Engineer: Which surface does the binder cover?

Analyst: A mostly helical one. The target is a DUF2019 domain-containing protein from Actinomycetes, and the patch combines a greasy, aromatic groove between helices, a polar helix near the chain's end, and the loop that follows it. The binder is a nanobody, which reaches the patch with its three CDR loops and some of its framework. The structures and the effects described here are all calculated from modelled interfaces; no experiment stands behind them.

Engineer: These are the sequences, with residues numbered sequentially along each chain rather than by an antibody scheme.
Target: MTSSVPPDVPALIERYEALAVAWDTEAVAKRANKIFDQLHAIALHLRPDAEGRKRLEALLAHPNRGVRLKAAGDCLAWASPAAVSALEELVTPRGRHSLSAETTLQEFRAGRMSVDW
Starting nanobody: EVQLVESGGGVVQPGGSLRLSCVASRISFGVDNVAWYRQTPGNQRDWLATITDGRRPLYADSVKGRFTVSRDNAKNTVYLQMNSLRPEDTALYYCRDDVRFYWGQGTLVTVSS

Analyst: In the starting model, the binder's Phe101, in CDR3, packs on the target's Trp23 and Leu69, and its neighbor Tyr102 packs on Asn33 and Phe36. The framework helps too: the side chains of Gln39 and Arg45 hydrogen-bond to the target's backbone around Ala27.

Engineer: The first round is Arg96Leu/Val99Arg, both in CDR3. What do the old residues do?

Analyst: Arg96 hydrogen-bonds to the target's Ser100, and Val99 packs on Met113. The pair is predicted to weaken binding, so the starting design stays as the working design. Leu96 makes no steady contact with the target. Arg99 still packs on Met113 and adds a hydrogen bond to the backbone of Ser114. A likely reason is that leucine, being nonpolar, cannot replace arginine's hydrogen bond, though the two substitutions are not separated.

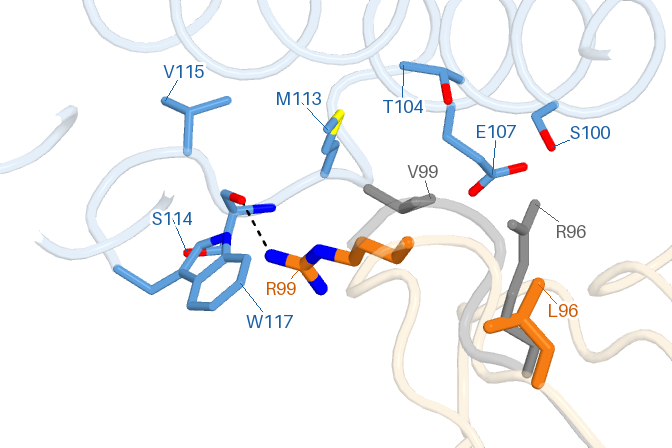
Round 1, Arg96Leu/Val99Arg, near the target's Ser100, Met113 and Ser114; the old side chains are gray, the new ones orange and the target's residues blue. Only one of the repeated predictions is pictured each time, with dashes for its possible hydrogen bonds; a bond that most other predictions lack is treated as absent in the text.

Engineer: Next is CDR2, with Thr52Leu/Asp53Thr.

Analyst: Both old residues sit at the edge of the contact: Thr52 grazes the target's Thr103 and Glu107, and Asp53 grazes Arg112. The double change outperforms the starting design in silico and becomes the working design. Leu52 still only brushes Thr103, but Thr53 packs on Arg112, and its backbone hydrogen-bonds to Gln106. The visible gains are at position 53, so they probably matter more, though leucine's share is unknown.

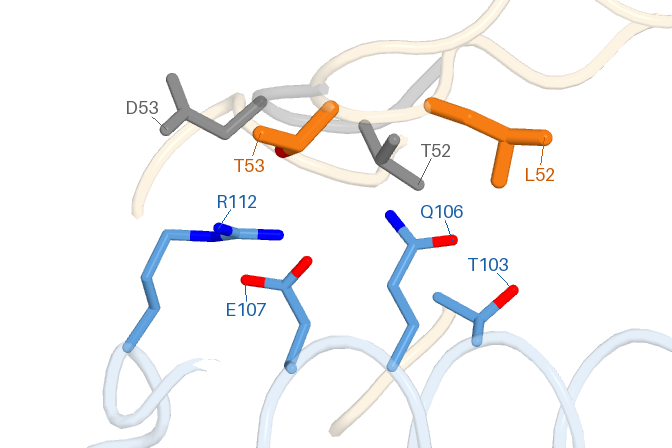
Round 2, Thr52Leu/Asp53Thr, near the target's Thr103, Gln106 and Arg112.

Engineer: Onto that go Leu58Lys in CDR2 and Asp98Glu/Val99Ile in CDR3.

Analyst: Leu58 just reaches the target's Leu99. Asp98 lightly touches the helix from Leu99 to Thr104, and Val99 packs on Glu107 and Met113. The triple substitution is favored by the calculation and is carried forward. Glu98 now packs on Leu99 and Thr103 and hydrogen-bonds to Ser100, while Ile99 packs on Thr103, Thr104 and Glu107. Lys58 finds no steady partner, and the binder's Trp47 loses its packing on Leu99. Glutamate keeps aspartate's charge on a longer side chain, which may be why it engages Ser100 more firmly.

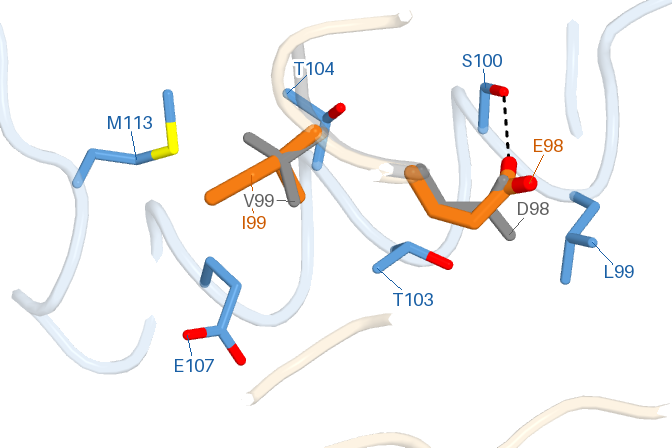
Round 3, Asp98Glu and Val99Ile, near the target's Leu99, Ser100, Thr103 and Glu107.

Engineer: Thr53Tyr/Ile99Pro revisits two of those positions.

Analyst: Thr53 supplies the backbone hydrogen bond to the target's Gln106 and the packing on Arg112; Ile99 packs on Thr103, Thr104 and Glu107. With both replaced, the design is expected to be a stronger binder, and it becomes the working design. Tyr53 gives up the backbone bond but keeps packing on Arg112. Pro99 holds all of isoleucine's packing and gains a backbone hydrogen bond to Thr104. Nearby, Leu52 now packs on Thr103, and Glu98 adds a backbone hydrogen bond to Ser100. One blemish is the binder's Asp32, which comes close to Glu107, a like charge. The extra hydrogen bonds along the helix probably help, but credit cannot be split between the two substitutions.

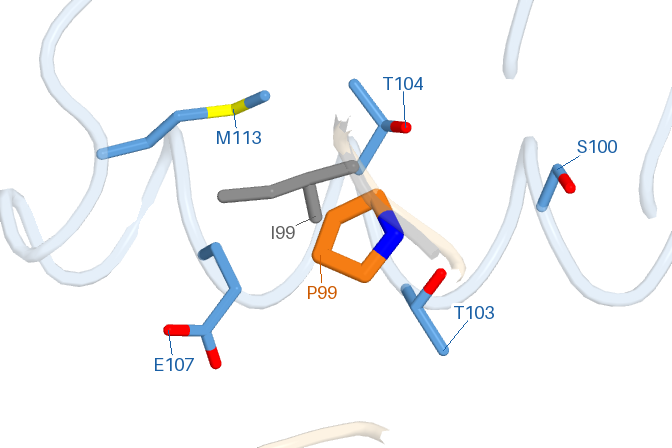
Round 4, Ile99Pro, near the target's Thr103, Thr104 and Glu107.

Engineer: Now Tyr53Phe, which removes only a hydroxyl, together with Arg100Glu in CDR3.

Analyst: Tyr53 packs on the target's Arg112, while Arg100 merely skims Phe36 and the loop from Arg112 to Ser114. The calculation strongly disfavors the pair, and the working design is unchanged. Phe53 keeps its packing on Arg112, and Glu100 both packs on and hydrogen-bonds to Trp117. Against that, Glu98 and Pro99 lose their backbone hydrogen bonds to Ser100 and Thr104. Those losses probably outweigh the new contact at Trp117.

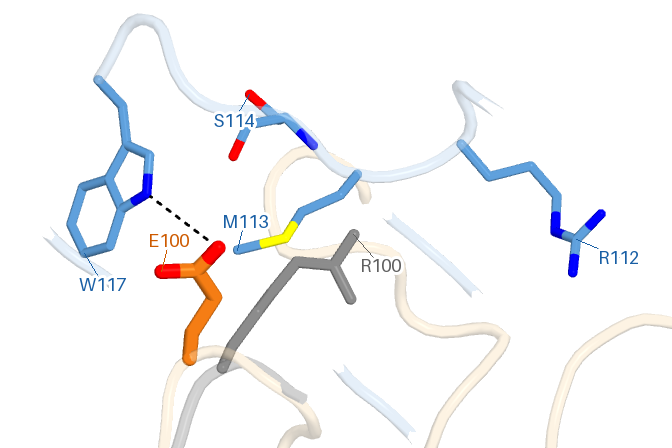
Round 5, Arg100Glu, near the target's Arg112, Met113, Ser114 and Trp117.

Engineer: Position 100 comes up again, in Leu52Asn/Arg100Thr.

Analyst: Leu52 packs on the target's Thr103, and Arg100 has only its loose contacts. This combination is predicted to weaken binding by a large margin and is dropped. Asn52 falls back to grazing Glu107 and Arg112. Thr100 packs on Phe36 and Trp117, yet the binder's Thr50 and Glu98 both come off Leu99, and Glu98 loses its backbone bond to Ser100. Asparagine is more polar than leucine and probably suits the packing at 52 less well; what the loss of arginine costs is not isolated.

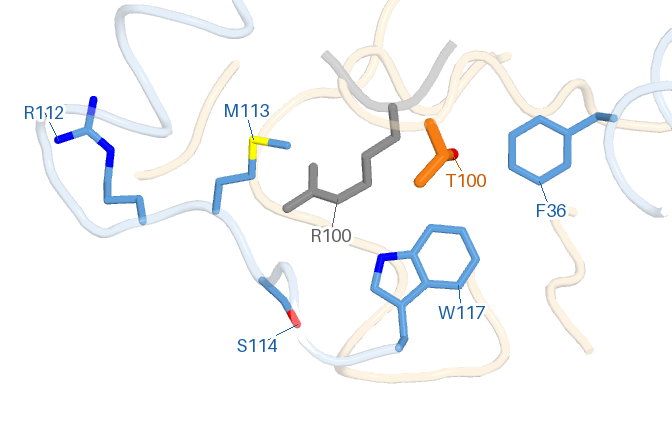
Round 6, Arg100Thr, near the target's Phe36, Met113 and Trp117.

Engineer: Asn33Tyr/Arg55Asn/Glu98Tyr touches all three CDRs.

Analyst: All three old residues work on the same target helix. Asn33 packs on and hydrogen-bonds to Glu107, Arg55 hydrogen-bonds to Gln106, and Glu98 holds Ser100 while packing on Leu99 and Thr103. The triple mutant underperforms badly in silico, leaving the working design in place. The model settles on no reliable arrangement, so there are no new contacts to interpret. Two bulky tyrosines may simply be too large for the space, but that remains a guess.

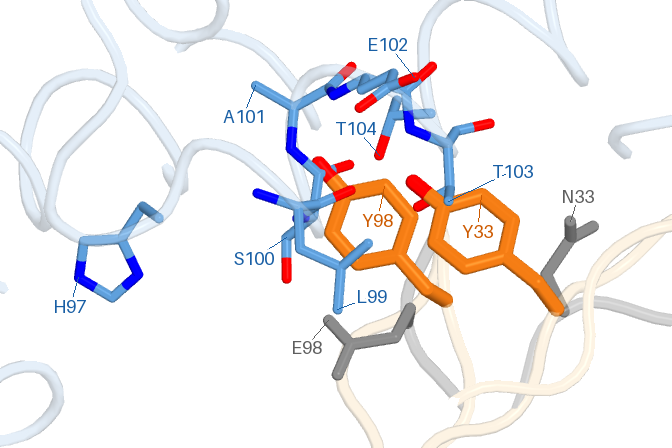
Round 7, Asn33Tyr and Glu98Tyr laid onto the earlier design's pose, near the target's Leu99, Ser100 and Thr103.

Engineer: What about Ser28Asn/Tyr53Ser/Glu98Ile?

Analyst: Ser28, in CDR1, has no steady contact with the target; Tyr53 and Glu98 play the roles already described. The set is expected to be a much weaker binder and goes no further. Asn28 is as idle as the serine. Ser53 merely skims the target around Arg112. Ile98 keeps the packing on Leu99 and Thr103 but loses both hydrogen bonds to Ser100, and the binder's Arg96 lets go of Ser100 as well. Isoleucine's nonpolar side chain can fill glutamate's space but not form its hydrogen bond, a probable part of the loss.

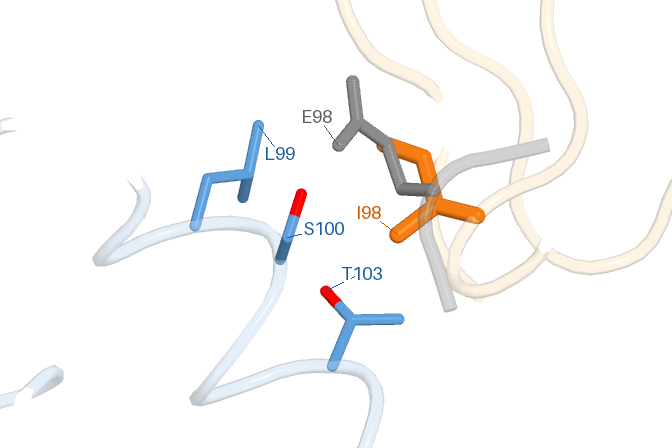
Round 8, Glu98Ile, near the target's Leu99, Ser100 and Thr103.

Engineer: Leu52Ile/Phe101Leu/Tyr102Phe swaps greasy or aromatic residues for similar ones.

Analyst: Leu52 packs on the target's Thr103. Phe101 is buried among Trp23, Phe36, Leu69, Lys70, Gly73 and Ser100, and Tyr102 packs on Asn33 and Phe36. The calculation sees practically no difference, so the working design stands. Ile52 still packs on Thr103, Leu101 keeps Trp23, Phe36 and Leu69, and Phe102 keeps Phe36. Since all three replacements are nonpolar, the greasy core of the contact probably survives, although a gain at one position could hide a loss at another.

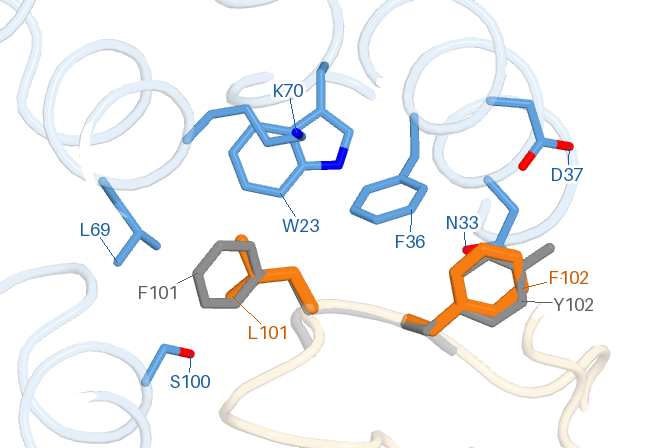
Round 9, Phe101Leu/Tyr102Phe, near the target's Trp23, Phe36 and Leu69.

Engineer: Asn33Ala/Pro99Thr trims CDR1 and replaces the proline.

Analyst: Asn33 gives the target's Glu107 a hydrogen bond, and Pro99 packs along Thr103, Thr104 and Glu107 with a backbone bond to Thr104. The altered design is disfavored by the calculation and set aside. Ala33 still packs on Glu107 but has lost the hydrogen bond. Thr99 packs on Glu107 and Met113, without the link to Thr104. Lys58 does gain a salt bridge with Glu102, while Arg55 loses Gln106. Alanine has no polar group to offer Glu107, which may account for some of the drop.

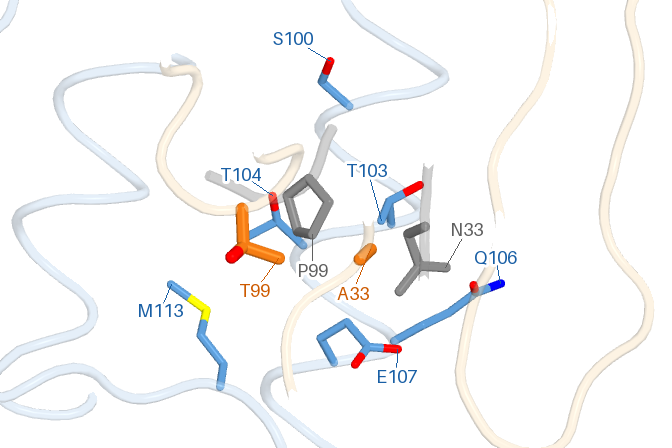
Round 10, Asn33Ala/Pro99Thr, near the target's Thr103, Thr104, Glu107 and Met113.

Engineer: Arg55Gly/Glu98Gln is next. Glutamine is close to glutamate in size.

Analyst: Arg55 hydrogen-bonds to the target's Gln106, and Glu98 is the residue gripping Ser100. Together the changes are predicted to weaken binding severely, and the working design carries on. No dependable pose emerges, so the contacts cannot explain the result. Glycine has no side chain with which to reach Gln106, one plausible factor; whether glutamine would be tolerated alone is untested.

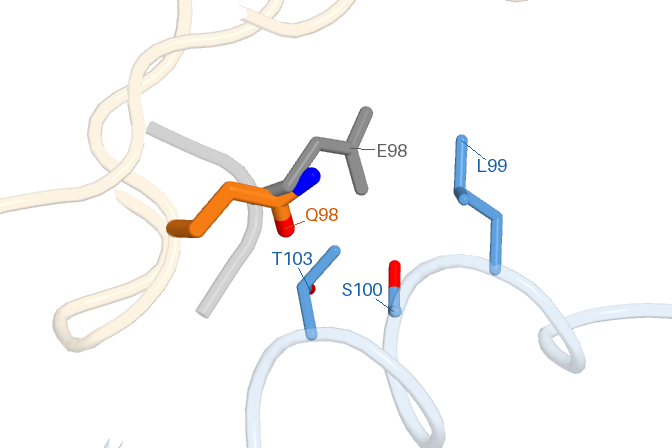
Round 11, Glu98Gln, near the target's Leu99, Ser100 and Thr103.

Engineer: And Glu98Ser/Phe101Leu?

Analyst: Glu98 binds Ser100 and packs on Leu99 and Thr103, and Phe101 fills the target's aromatic groove. This pair underperforms the working design in silico and is not kept. Ser98 retains only the backbone hydrogen bond to Ser100. Leu101 packs on Trp23 and Leu69 but no longer on Phe36. Phe101Leu also features in the round that comes out level, so the short serine is the likelier culprit, though not a proven one.

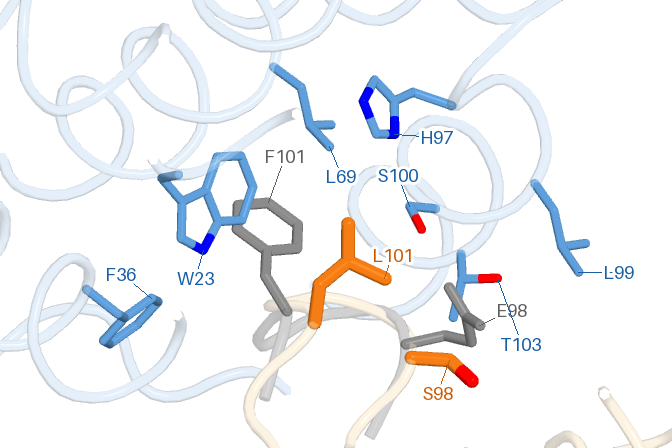
Round 12, Glu98Ser/Phe101Leu, near the target's Trp23, Leu69, Ser100 and Thr103.

Engineer: Asn33Ala/Tyr53Thr/Pro99Phe puts an aromatic ring at position 99.

Analyst: The residues replaced are the binder's partners for Glu107, Arg112 and the Thr103–Thr104 stretch of the target. The prediction is a much weaker binder, and the substitutions are discarded. Ala33 makes no steady contact, Thr53 scarcely meets Arg112, and Phe99 packs on Glu107 and Met113 but abandons both threonines. The Lys58 salt bridge with Glu102 appears here too, without rescuing the design. Threonine is smaller than tyrosine, which probably explains the thinner contact with Arg112.

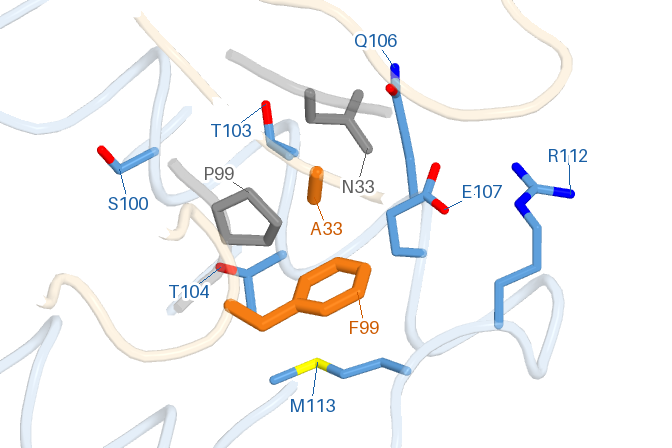
Round 13, Asn33Ala/Pro99Phe, near the target's Thr103, Thr104, Glu107 and Met113.

Engineer: Leu52Tyr/Arg55His/Pro99Tyr tries larger rings.

Analyst: Leu52 packs on the target's Thr103, Arg55 bonds to Gln106, and Pro99 lies along the helix. The trio is predicted to weaken binding, so nothing changes in the working design. His55 preserves the hydrogen bond to Gln106. Tyr99 packs on Glu107 and Met113, and its side chain hydrogen-bonds to the backbone of Ser114. Tyr52, however, only skims Leu99 and Thr103, and Glu98 loses its packing on Leu99 and its backbone bond to Ser100. The new contacts at the loop probably don't repay what slips on the helix.

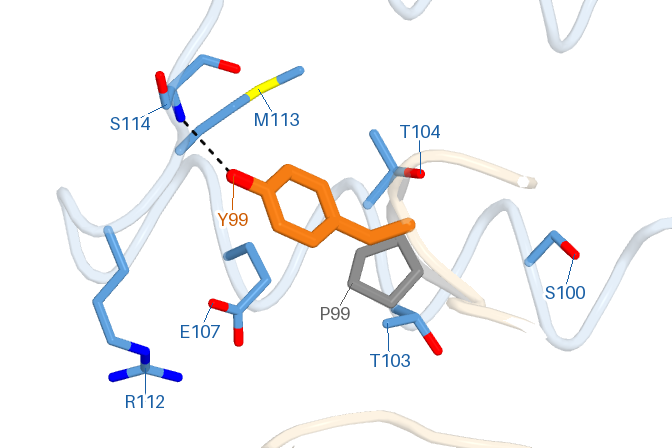
Round 14, Pro99Tyr, near the target's Glu107, Met113 and Ser114.

Engineer: Thr50Ile/Tyr102Asn pairs a CDR2 residue with the groove.

Analyst: Thr50 packs on the target's Leu99, and Tyr102 on Asn33 and Phe36. The calculation comes down heavily against the change, and the working design holds. Neither new residue can be placed with confidence. Asparagine has no aromatic ring to lay against Phe36, whereas phenylalanine, tried earlier at 102, keeps that packing; this is a reasonable inference, but Ile50 could also contribute.

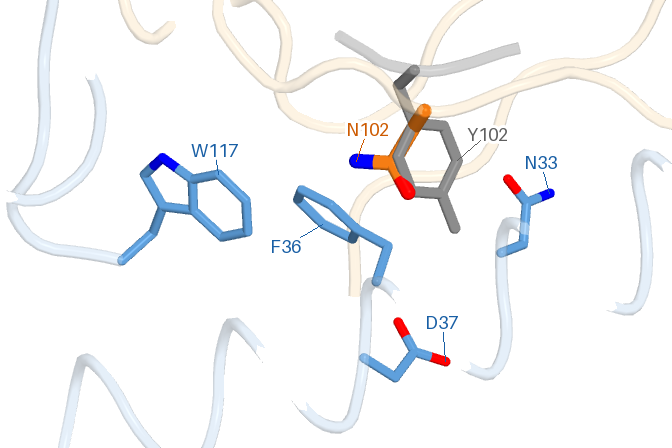
Round 15, Tyr102Asn, near the target's Asn33, Phe36 and Asp37.

Engineer: Asn33Ala/Pro99Tyr repeats two substitutions in a new pairing.

Analyst: Asn33 serves Glu107, and Pro99 packs on the target's Thr103, Thr104 and Glu107. The combination is expected to be a weaker binder and is left behind. The whole pose shifts. Tyr99 packs on Glu107 and Met113 and hydrogen-bonds to Glu107, and Arg55 swaps its bond to Gln106 for a salt bridge with Glu107. Ala33 touches nothing steadily. Tyrosine's bulk may force the shift, and the polar contacts gained do not make up for it.

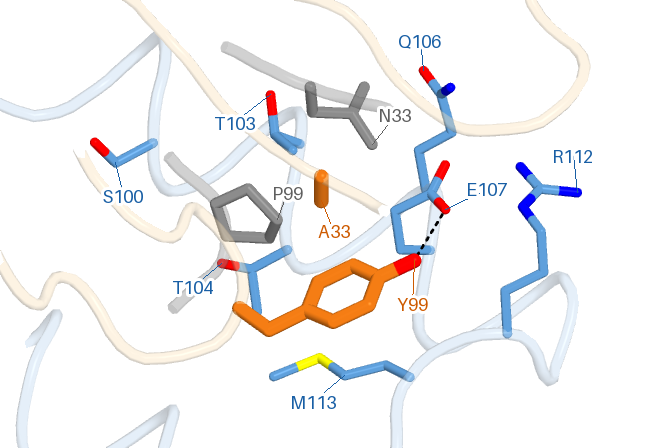
Round 16, Asn33Ala/Pro99Tyr, near the target's Thr103, Thr104, Glu107 and Met113.

Engineer: Asn33Ala/Thr50Met/Arg100Leu?

Analyst: Asn33 bonds to the target's Glu107, Thr50 packs on Leu99, and Arg100 has its usual light touch. Predicted binding falls sharply, and the working design remains. Met50 actually packs on both Leu99 and Thr103, and Leu100 packs on Trp117. Ala33 only grazes the helix, though, while Arg55 loses Gln106 and Glu98 loses Leu99 and its backbone bond to Ser100. Extra greasy contact apparently does not compensate for lost polar ones.

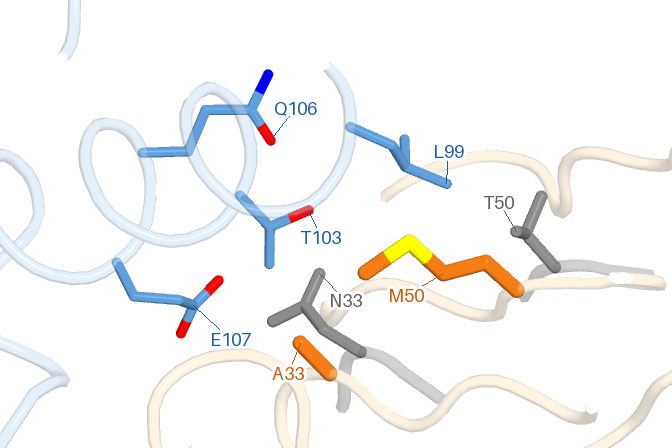
Round 17, Asn33Ala/Thr50Met, near the target's Leu99, Thr103, Gln106 and Glu107.

Engineer: Then Asn33Asp/Leu52Ile.

Analyst: Asn33 packs on and hydrogen-bonds to the target's Glu107, and Leu52 packs on Thr103. The result is a near tie, so the working design is retained. Asp33 packs on Thr103 and Glu107 and hydrogen-bonds to Gln106, and Ile52 still packs on Thr103. The new bond to Gln106 may offset the like charge that aspartate brings close to Glu107.

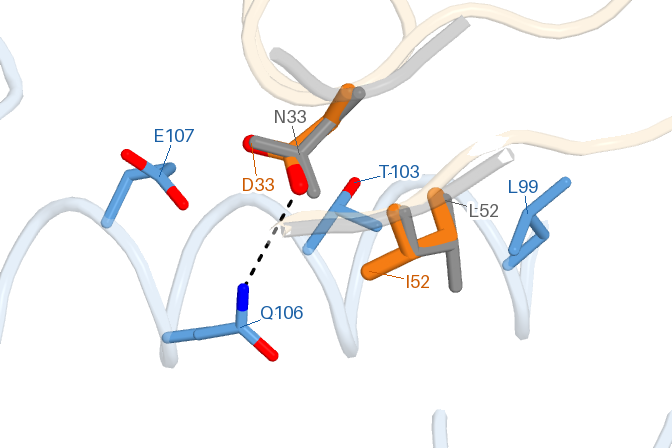
Round 18, Asn33Asp/Leu52Ile, near the target's Thr103, Gln106 and Glu107.

Engineer: Where does that leave the overall best?

Analyst: It is the design from the Thr53Tyr/Ile99Pro round. Relative to the start it carries Thr52Leu, Asp53Tyr, Leu58Lys, Asp98Glu and Val99Pro, and its predicted gain in binding is large.
Final design: EVQLVESGGGVVQPGGSLRLSCVASRISFGVDNVAWYRQTPGNQRDWLATILYGRRPKYADSVKGRFTVSRDNAKNTVYLQMNSLRPEDTALYYCRDEPRFYWGQGTLVTVSS

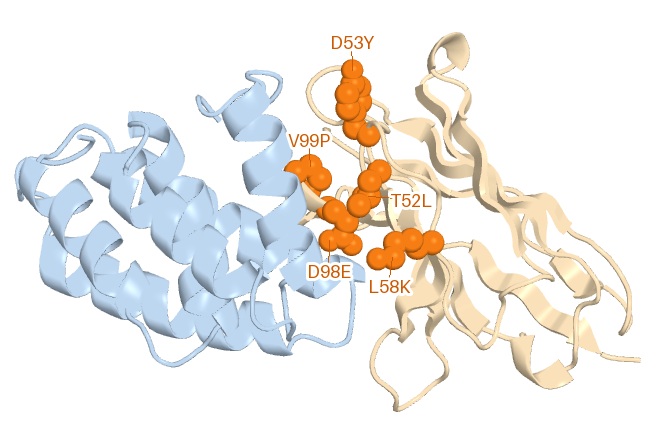
The whole final complex, with the target in pale blue, the binder in pale orange and the side chains that differ from the start as orange spheres.

Engineer: What does this target want from a binder?

Analyst: The predictions favor a greasy anchor flanked by polar grips. In the groove lined by the target's Trp23, Phe36 and Leu69, position 101 wants a large nonpolar side chain: phenylalanine, with leucine a possible substitute. Position 102 wants an aromatic ring.

Along the target's helix from Leu99 to Glu107, glutamate is the favored residue at 98, where it both packs and hydrogen-bonds; every round that replaces it loses, though always with other changes. Proline is the best choice seen at 99, and larger or more polar replacements there all sit in losing combinations. Position 52 suits leucine or isoleucine, and 33 suits a small polar residue, asparagine or perhaps aspartate. Arginine at 55 and 96 supplies hydrogen bonds to Gln106 and Ser100. Tyrosine at 53 covers Arg112.

Engineer: And what should be avoided?

Analyst: Trading polar grips on that helix for greasy bulk, and alanine at 33, which appears only in losing rounds. Arginine at 100 also deserves caution: glutamate, threonine and leucine there all accompany large predicted losses, yet the arginine itself makes only light contact, so the contacts don't explain why. Lys58 has no steady partner in the final model, and its value is unresolved. The framework contacts from Gln39, Arg45, Tyr94 and Trp103 are never varied, so keeping them is the cautious choice rather than a tested one.